# Substitutions in a nanobody against a Gimesia DUF4265 protein

Our target is a DUF4265 domain-containing protein from Gimesia, possibly just one domain of it: MRASYFITDCDVTLELIFESVKAVPDRFDIHFDDKIIALEVIKPYGQYEFLKIEEETRAALLEEWYEENEIFELLFNNPLIPGKTRAFYLTFSQLIPASKLLKYVTQSLIANPSVKFVIYDCMNQPVQPTEFLESLLED

We start from this nanobody: EVQLVESGGGLVQAGGSLRLSCAASGSRFSRSDVGWYRQAPGKQRVVVASIDRRGFTQYSNSVKGRFTISRDNAKNTVYLQMNSLKPEDTAVYYCWLLSRPPQEYWGQGTQVTVSS

Predicted starting complex, target first:
Amino acid sequence: MRASYFITDCDVTLELIFESVKAVPDRFDIHFDDKIIALEVIKPYGQYEFLKIEEETRAALLEEWYEENEIFELLFNNPLIPGKTRAFYLTFSQLIPASKLLKYVTQSLIANPSVKFVIYDCMNQPVQPTEFLESLLED
Amino acid sequence: EVQLVESGGGLVQAGGSLRLSCAASGSRFSRSDVGWYRQAPGKQRVVVASIDRRGFTQYSNSVKGRFTISRDNAKNTVYLQMNSLKPEDTAVYYCWLLSRPPQEYWGQGTQVTVSS
Repeated sequence: MRASYFITDCDVTLELIFESVKAVPDRFDIHFDDKIIALEVIKPYGQYEFLKIEEETRAALLEEWYEENEIFELLFNNPLIPGKTRAFYLTFSQLIPASKLLKYVTQSLIANPSVKFVIYDCMNQPVQPTEFLESLLED
Repeated sequence: EVQLVESGGGLVQAGGSLRLSCAASGSRFSRSDVGWYRQAPGKQRVVVASIDRRGFTQYSNSVKGRFTISRDNAKNTVYLQMNSLKPEDTAVYYCWLLSRPPQEYWGQGTQVTVSS
């Protein structure tokens, strides 16, 4: 299982993300409640994988970490996006090759002009969505 | 910084049950996603089930309705209850943990063998 943060402008909600990704191709299935978006690959169209999207809040992260650090500024006040930011935690089951679900979600969000975002993998500086998508296509 | 120790594997007849356990040490277990992958002979390691820090579960289609993942944060332990076992469930089962910030940790694996 791997993870990334999608860091968005403050107007992006989990519902707006769902609206952007809900028209999945036949090989995928999608579920949404008000807290979690879950996607999966439907057999027999390849190796089974799943991906989950949930909002990460400053309060929830502080409860887990007990103190603020530089990650909080990257997630909730990212300099690449004007104003305060929101963070969405994406976890995905595919190890190798690159996740089909992560590629689909990234492409779908790029296609929605109401969603401005950058990606933070917690190892490197945040990157623009098109650069991130290119890295997934190369794998 | 995190160590995972699996137990509960073994040999069982088809239709039988097993319960796998995985104890985590030196970790922030309660804030981590945890679960199970398996690797059958000659195949890639694939996801079986996951449970996140809030209790949200996901299952591969091959195990839905037969397997149940659960966690006990007081014991830093994740469980896999495996019912109605089939020969195709024969594999090495690996415990995994994803910390926050995300870092992957793996156990050494436990063998499950289901005889027909």

All structures and binding effects here are computed estimates that experiments would have to confirm.

1. Our first step makes two substitutions in the binder's CDR3, R100Q and P101F, numbering each chain sequentially. R100 forms a salt bridge with target E56 and rests on target Y89, while P101 lies against target W65 and I71. The pair is expected to weaken binding greatly. No reliable bound arrangement emerges, so we cannot say which substitution is responsible.

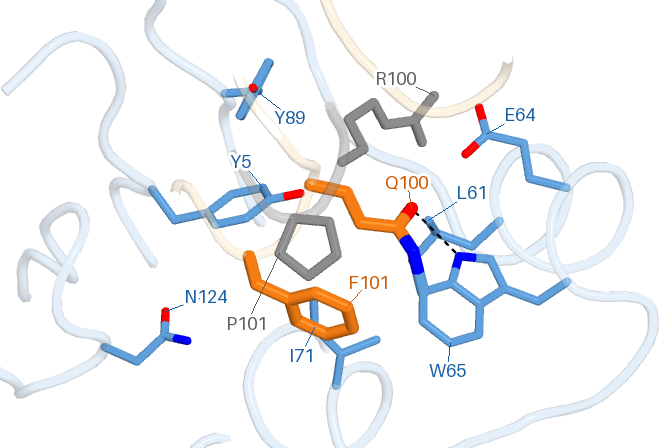
R100Q and P101F near target W65, I71 and Y89, with old side chains gray, new ones orange and target residues blue. Only one of the repeated predictions is pictured each time, with dashes for its possible hydrogen bonds; the text follows the consensus of the predictions, so the two can differ.

2. Back on the starting design, we try Y59F in CDR2 with R100G. Y59 hydrogen-bonds through its backbone to target Y48, and R100 pairs with target E56. Relative to the running best, these substitutions seem to strongly disfavor the modelled complex. F59 keeps its bond, while G100 has only a backbone hydrogen bond to target W65. The missing salt bridge is a plausible cause, though it is not isolated here.

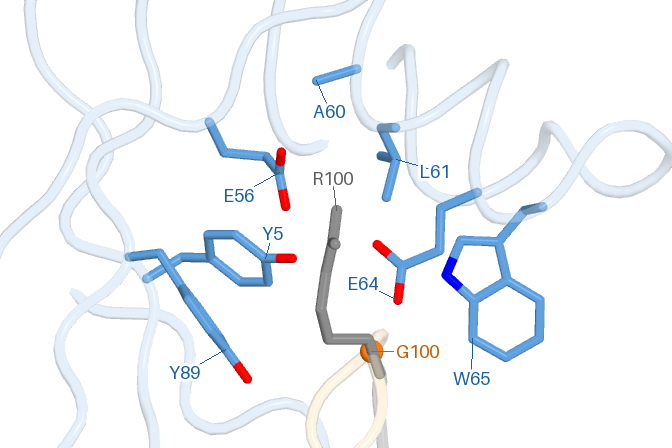
R100G beside target E56, W65 and Y89.

3. Next comes D52N in CDR2, where the aspartate pairs with target K52 but sits close to the like-charged target E54. With D52N included, the binder is predicted to outbind the running best, and we carry it forward. N52 hydrogen-bonds to that glutamate. Turning a repulsion into a bond probably outweighs losing the salt bridge.

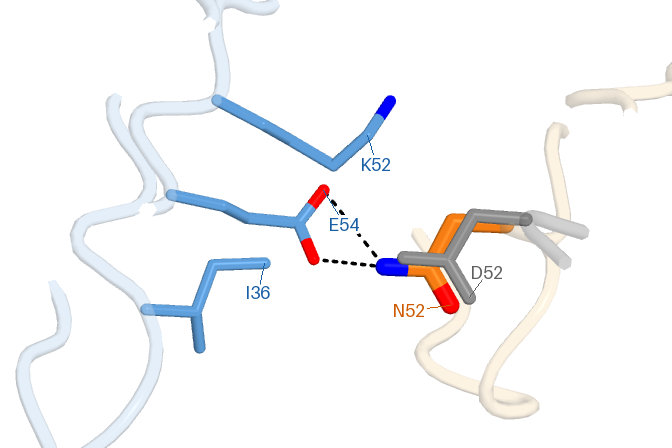
D52N beside target I36, K52 and E54.

4. Now we combine L98Y and E104N in CDR3. L98 rests on target A3 and T91, and E104 only grazes target M1 and R2. The combination is expected to weaken binding severely. The binder cannot be placed with confidence, leaving no contacts to explain why.

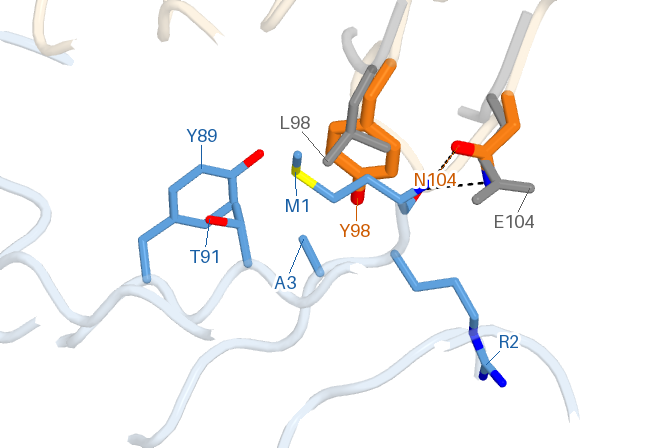
L98Y and E104N near target M1, R2, A3 and T91.

5. R100Y, on its own, replaces the arginine that meets target E56 and Y89. Against the running best, it appears to make the computed complex far less favorable. The tyrosine settles against target L61 and W65, but this packing apparently cannot replace the charge pair.

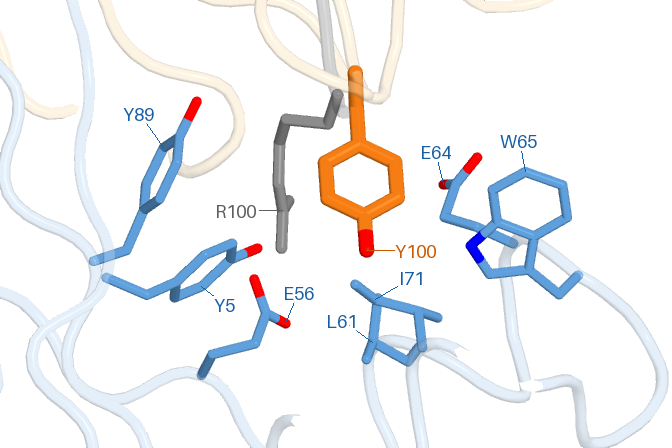
R100Y among target E56, L61, W65 and Y89.

6. In CDR2 we try S50G with F56Y. S50 touches target F50, and F56 covers target H31, I36, A38 and K52. With both included, the binder is predicted to underperform the running best. Y56 keeps the same partners, while G50 hardly reaches the target ring. Lost packing or the added hydroxyl could be the cost.

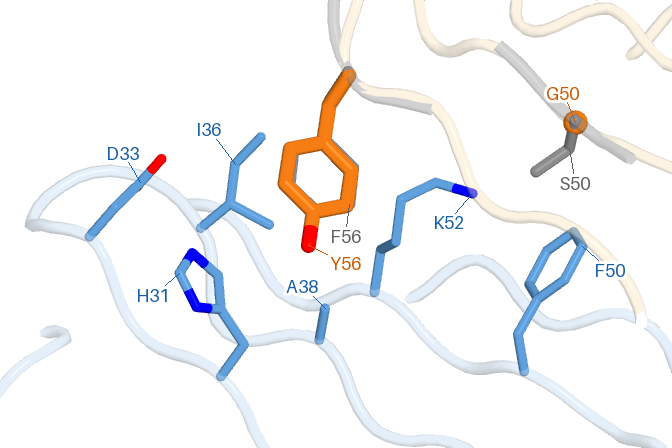
S50G and F56Y near target H31, I36, A38 and F50.

7. P101L changes the CDR3 proline lying against target W65 and I71. It is expected to weaken binding. Leucine keeps the tryptophan contact but loses the isoleucine, and the loop may also miss proline's rigidity.

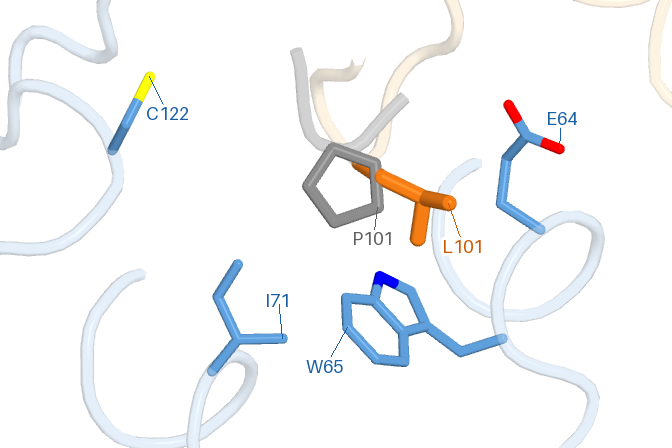
P101L beside target W65, I71 and C122.

8. N52Y replaces the asparagine bonded to target E54. Relative to the running best, it seems to disfavor predicted complex formation sharply. Tyrosine leans on target K52, and the hydrogen bond disappears. This position probably suits a compact, neutral partner for the glutamate.

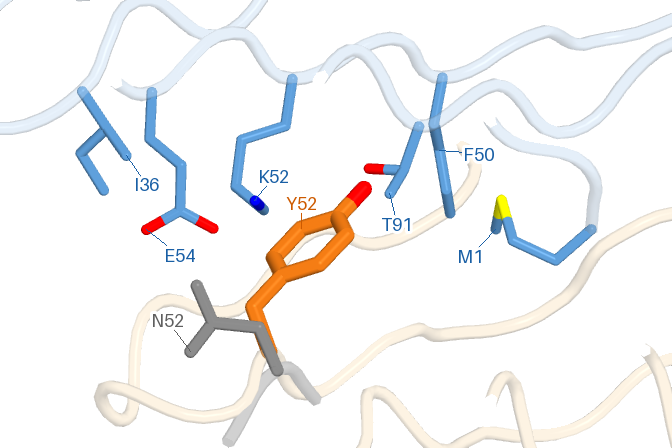
N52Y near target F50, K52 and E54.

9. R54W changes a CDR2 arginine that forms a salt bridge with target E54. As long as it carries R54W, the binder is expected to trail the running best. Tryptophan offers that glutamate a hydrogen bond instead, apparently a poorer match in this setting.

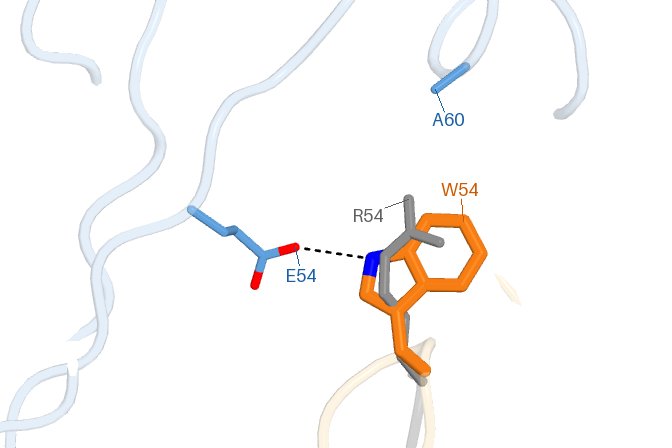
R54W with target E54 and A60.

10. S50K puts a long, charged side chain where the binder's serine meets target F50. It is expected to weaken binding greatly. No dependable complex emerges, so crowding against the ring is only a guess.

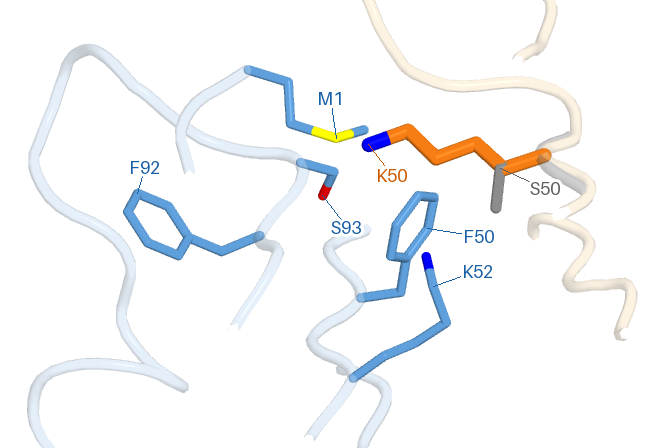
S50K laid onto the earlier design's pose, near target F50, K52 and S93.

11. R54K keeps the positive charge of the arginine paired with target E54. Compared with the running best, it seems to disfavor the modelled complex. Lysine finds no lasting contact with the target, which suggests that charge alone cannot stand in for arginine's reach and shape.

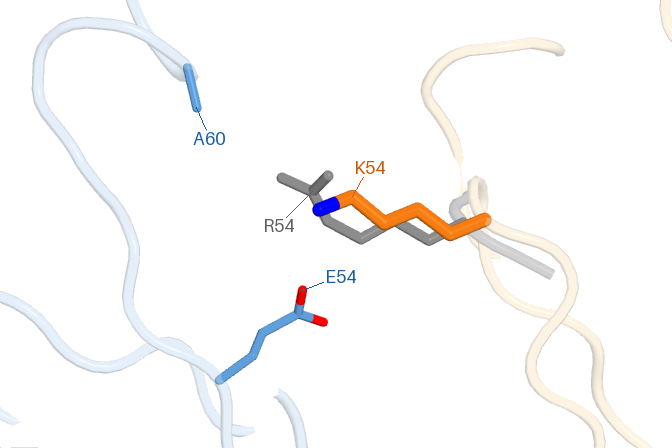
R54K with target E54 and A60.

12. This step joins Q58M in CDR2 with L98I. Q58 bonds to the backbone of target L39 and touches target F50 and K52, while L98 meets target A3 and T91. With both included, the binder is predicted to outbind the running best, so they join D52N. M58 gives up the hydrogen bond but lies across target A38, E40, F50 and K52, and I98 meets target R2 and A3. Better nonpolar fit may explain the gain, though neither substitution can claim it alone.

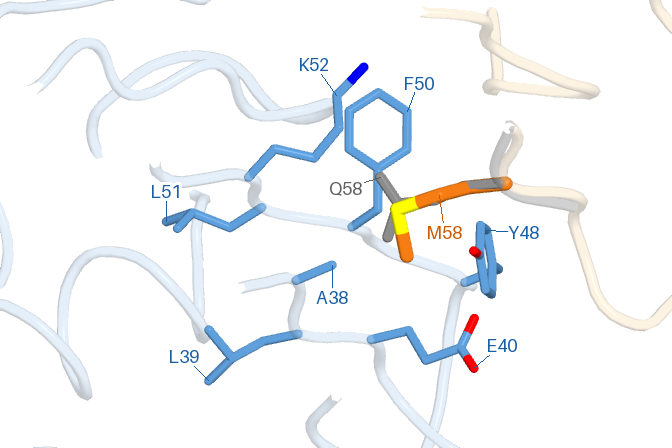
Q58M among target A38, L39, E40, F50 and K52.

13. We now pair R54Y with E104I. R54 engages target K35 and E54, while E104 rests on target M1 and forms a salt bridge with target R2. The pair is expected to weaken binding severely. Y54 scarcely reaches its neighbors, and I104 retains only the methionine contact. Both salt bridges vanish, and either loss might matter.

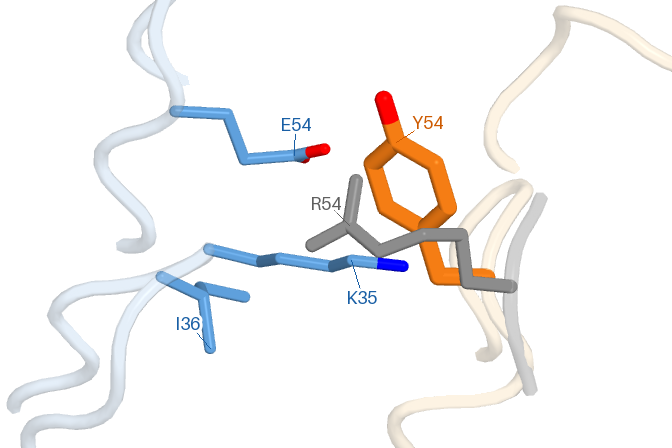
R54Y near target K35, I36 and E54.

14. R54D reverses the charge facing target E54, and M58Q undoes the methionine spanning target A38, E40, F50 and K52. Relative to the running best, they seem to leave predicted complex formation about the same, and we keep neither. D54 sits near a like charge, while Q58 regains its bond to target L39 and binder S50 gains one to target K52. These bonds may compensate, but the contacts do not clearly explain the tie.

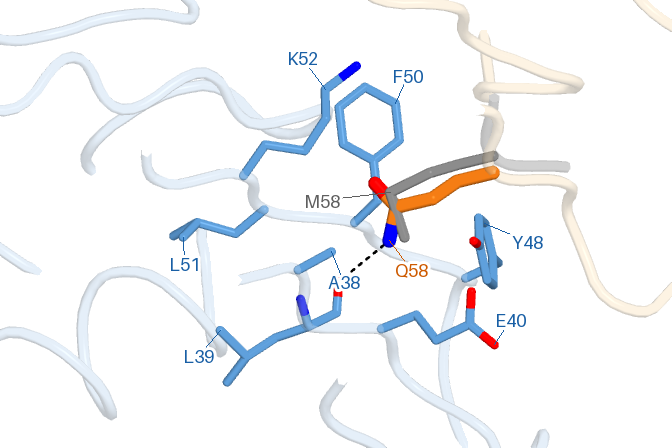
M58Q among target A38, L39, E40, F50 and K52.

15. F56W enlarges the ring on target H31, I36 and A38, while I98V shortens the side chain on target R2 and A3. With these included, the binder is predicted to fall far behind the running best. W56 keeps the same partners, but V98 only brushes the target. Too much bulk at one site, or too little at the other, could be responsible.

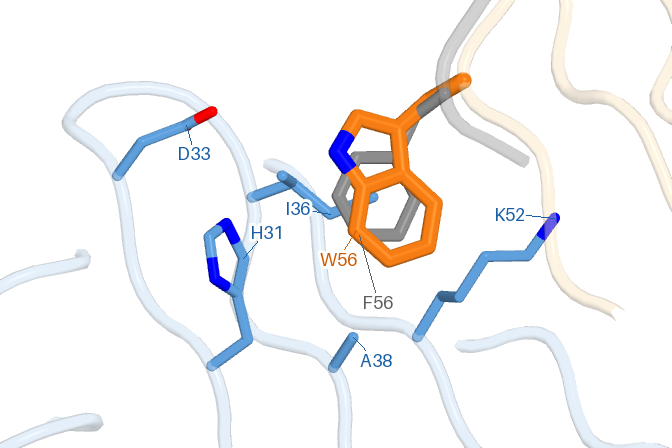
F56W against target H31, I36 and A38.

16. S50T alters the serine on target F50, and R54Y again replaces the arginine on target K35 and E54. Together they are expected to leave binding roughly as is, so the running best stays. T50 preserves the packing, while Y54 makes little contact. This points toward E104I as the main cost in step 13, unless threonine is compensating here.

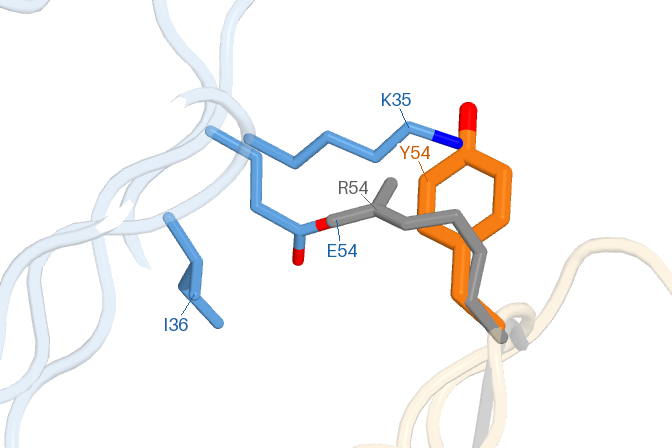
R54Y beside target K35, I36 and E54.

17. D33S changes a CDR1 aspartate that pairs with target K52 and hydrogen-bonds to target T91, although it lies near target E54. Relative to the running best, it seems to strongly disfavor the computed complex. Serine merely skims target Y89 and T91. Unlike the aspartate at binder position 52, this one apparently earns more from its partners than it loses to repulsion.

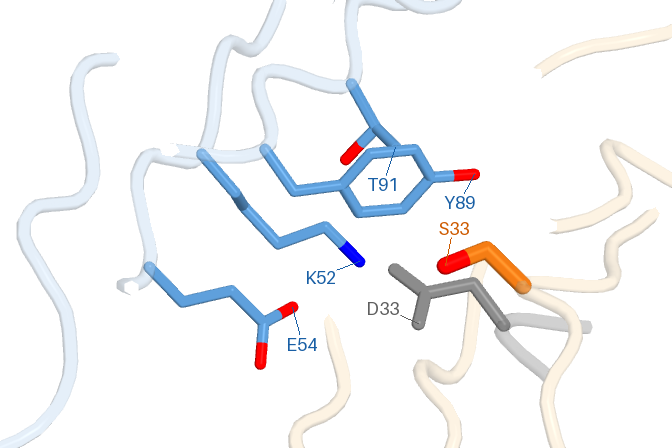
D33S near target K52, E54, Y89 and T91.

18. R100L replaces an arginine that now bridges to both target E54 and E56. With R100L included, the binder is predicted to underperform the running best. Leucine touches target L61 and Y89 and keeps a backbone bond to target W65, but packing again seems a poor exchange for salt bridges.

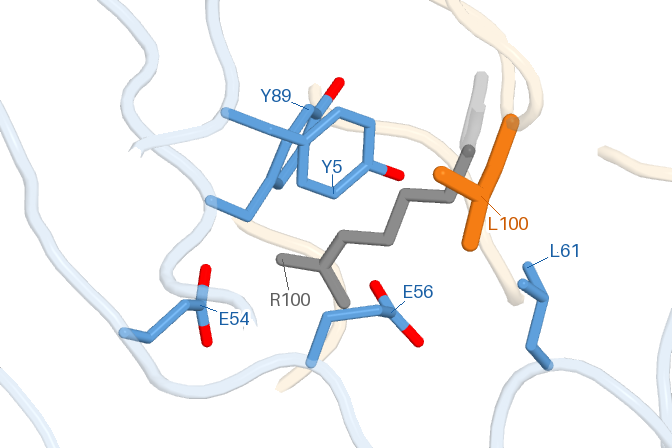
R100L among target E54, E56, L61 and Y89.

The best design overall comes from step 12 and carries D52N, Q58M and L98I. Its interface is modelled with confidence, and it is predicted to bind far better than the start.

Here is its sequence: EVQLVESGGGLVQAGGSLRLSCAASGSRFSRSDVGWYRQAPGKQRVVVASINRRGFTMYSNSVKGRFTISRDNAKNTVYLQMNSLKPEDTAVYYCWLISRPPQEYWGQGTQVTVSS

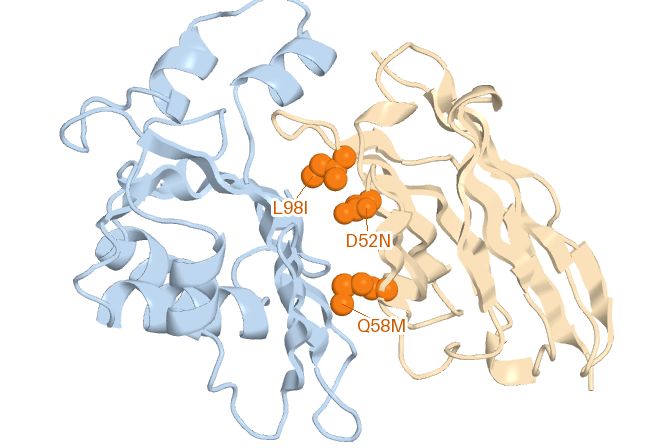
The final complex, with the target pale blue, the binder pale orange and the side chains changed by D52N, Q58M and L98I as orange spheres.

So what does this target want from a binder? Around target K52, E54 and E56, the predictions favor carefully placed polar groups: aspartate at binder position 33, neutral asparagine at 52 and arginine at 100. Glutamate at 104 probably helps by pairing with target R2. Binder position 54 is less clear, since arginine beats lysine and tryptophan, yet aspartate and tyrosine are tolerated alongside certain other substitutions.

For packing, the predictions favor proline at binder position 101 and a small side chain, serine or perhaps threonine, at 50. Phenylalanine at 56, methionine at 58 and isoleucine at 98 also look suitable, though that evidence comes from paired substitutions, and glutamine remains plausible at 58. The predictions argue against lysine at 50, tyrosine at 52, and giving up the charge at 33 or 100.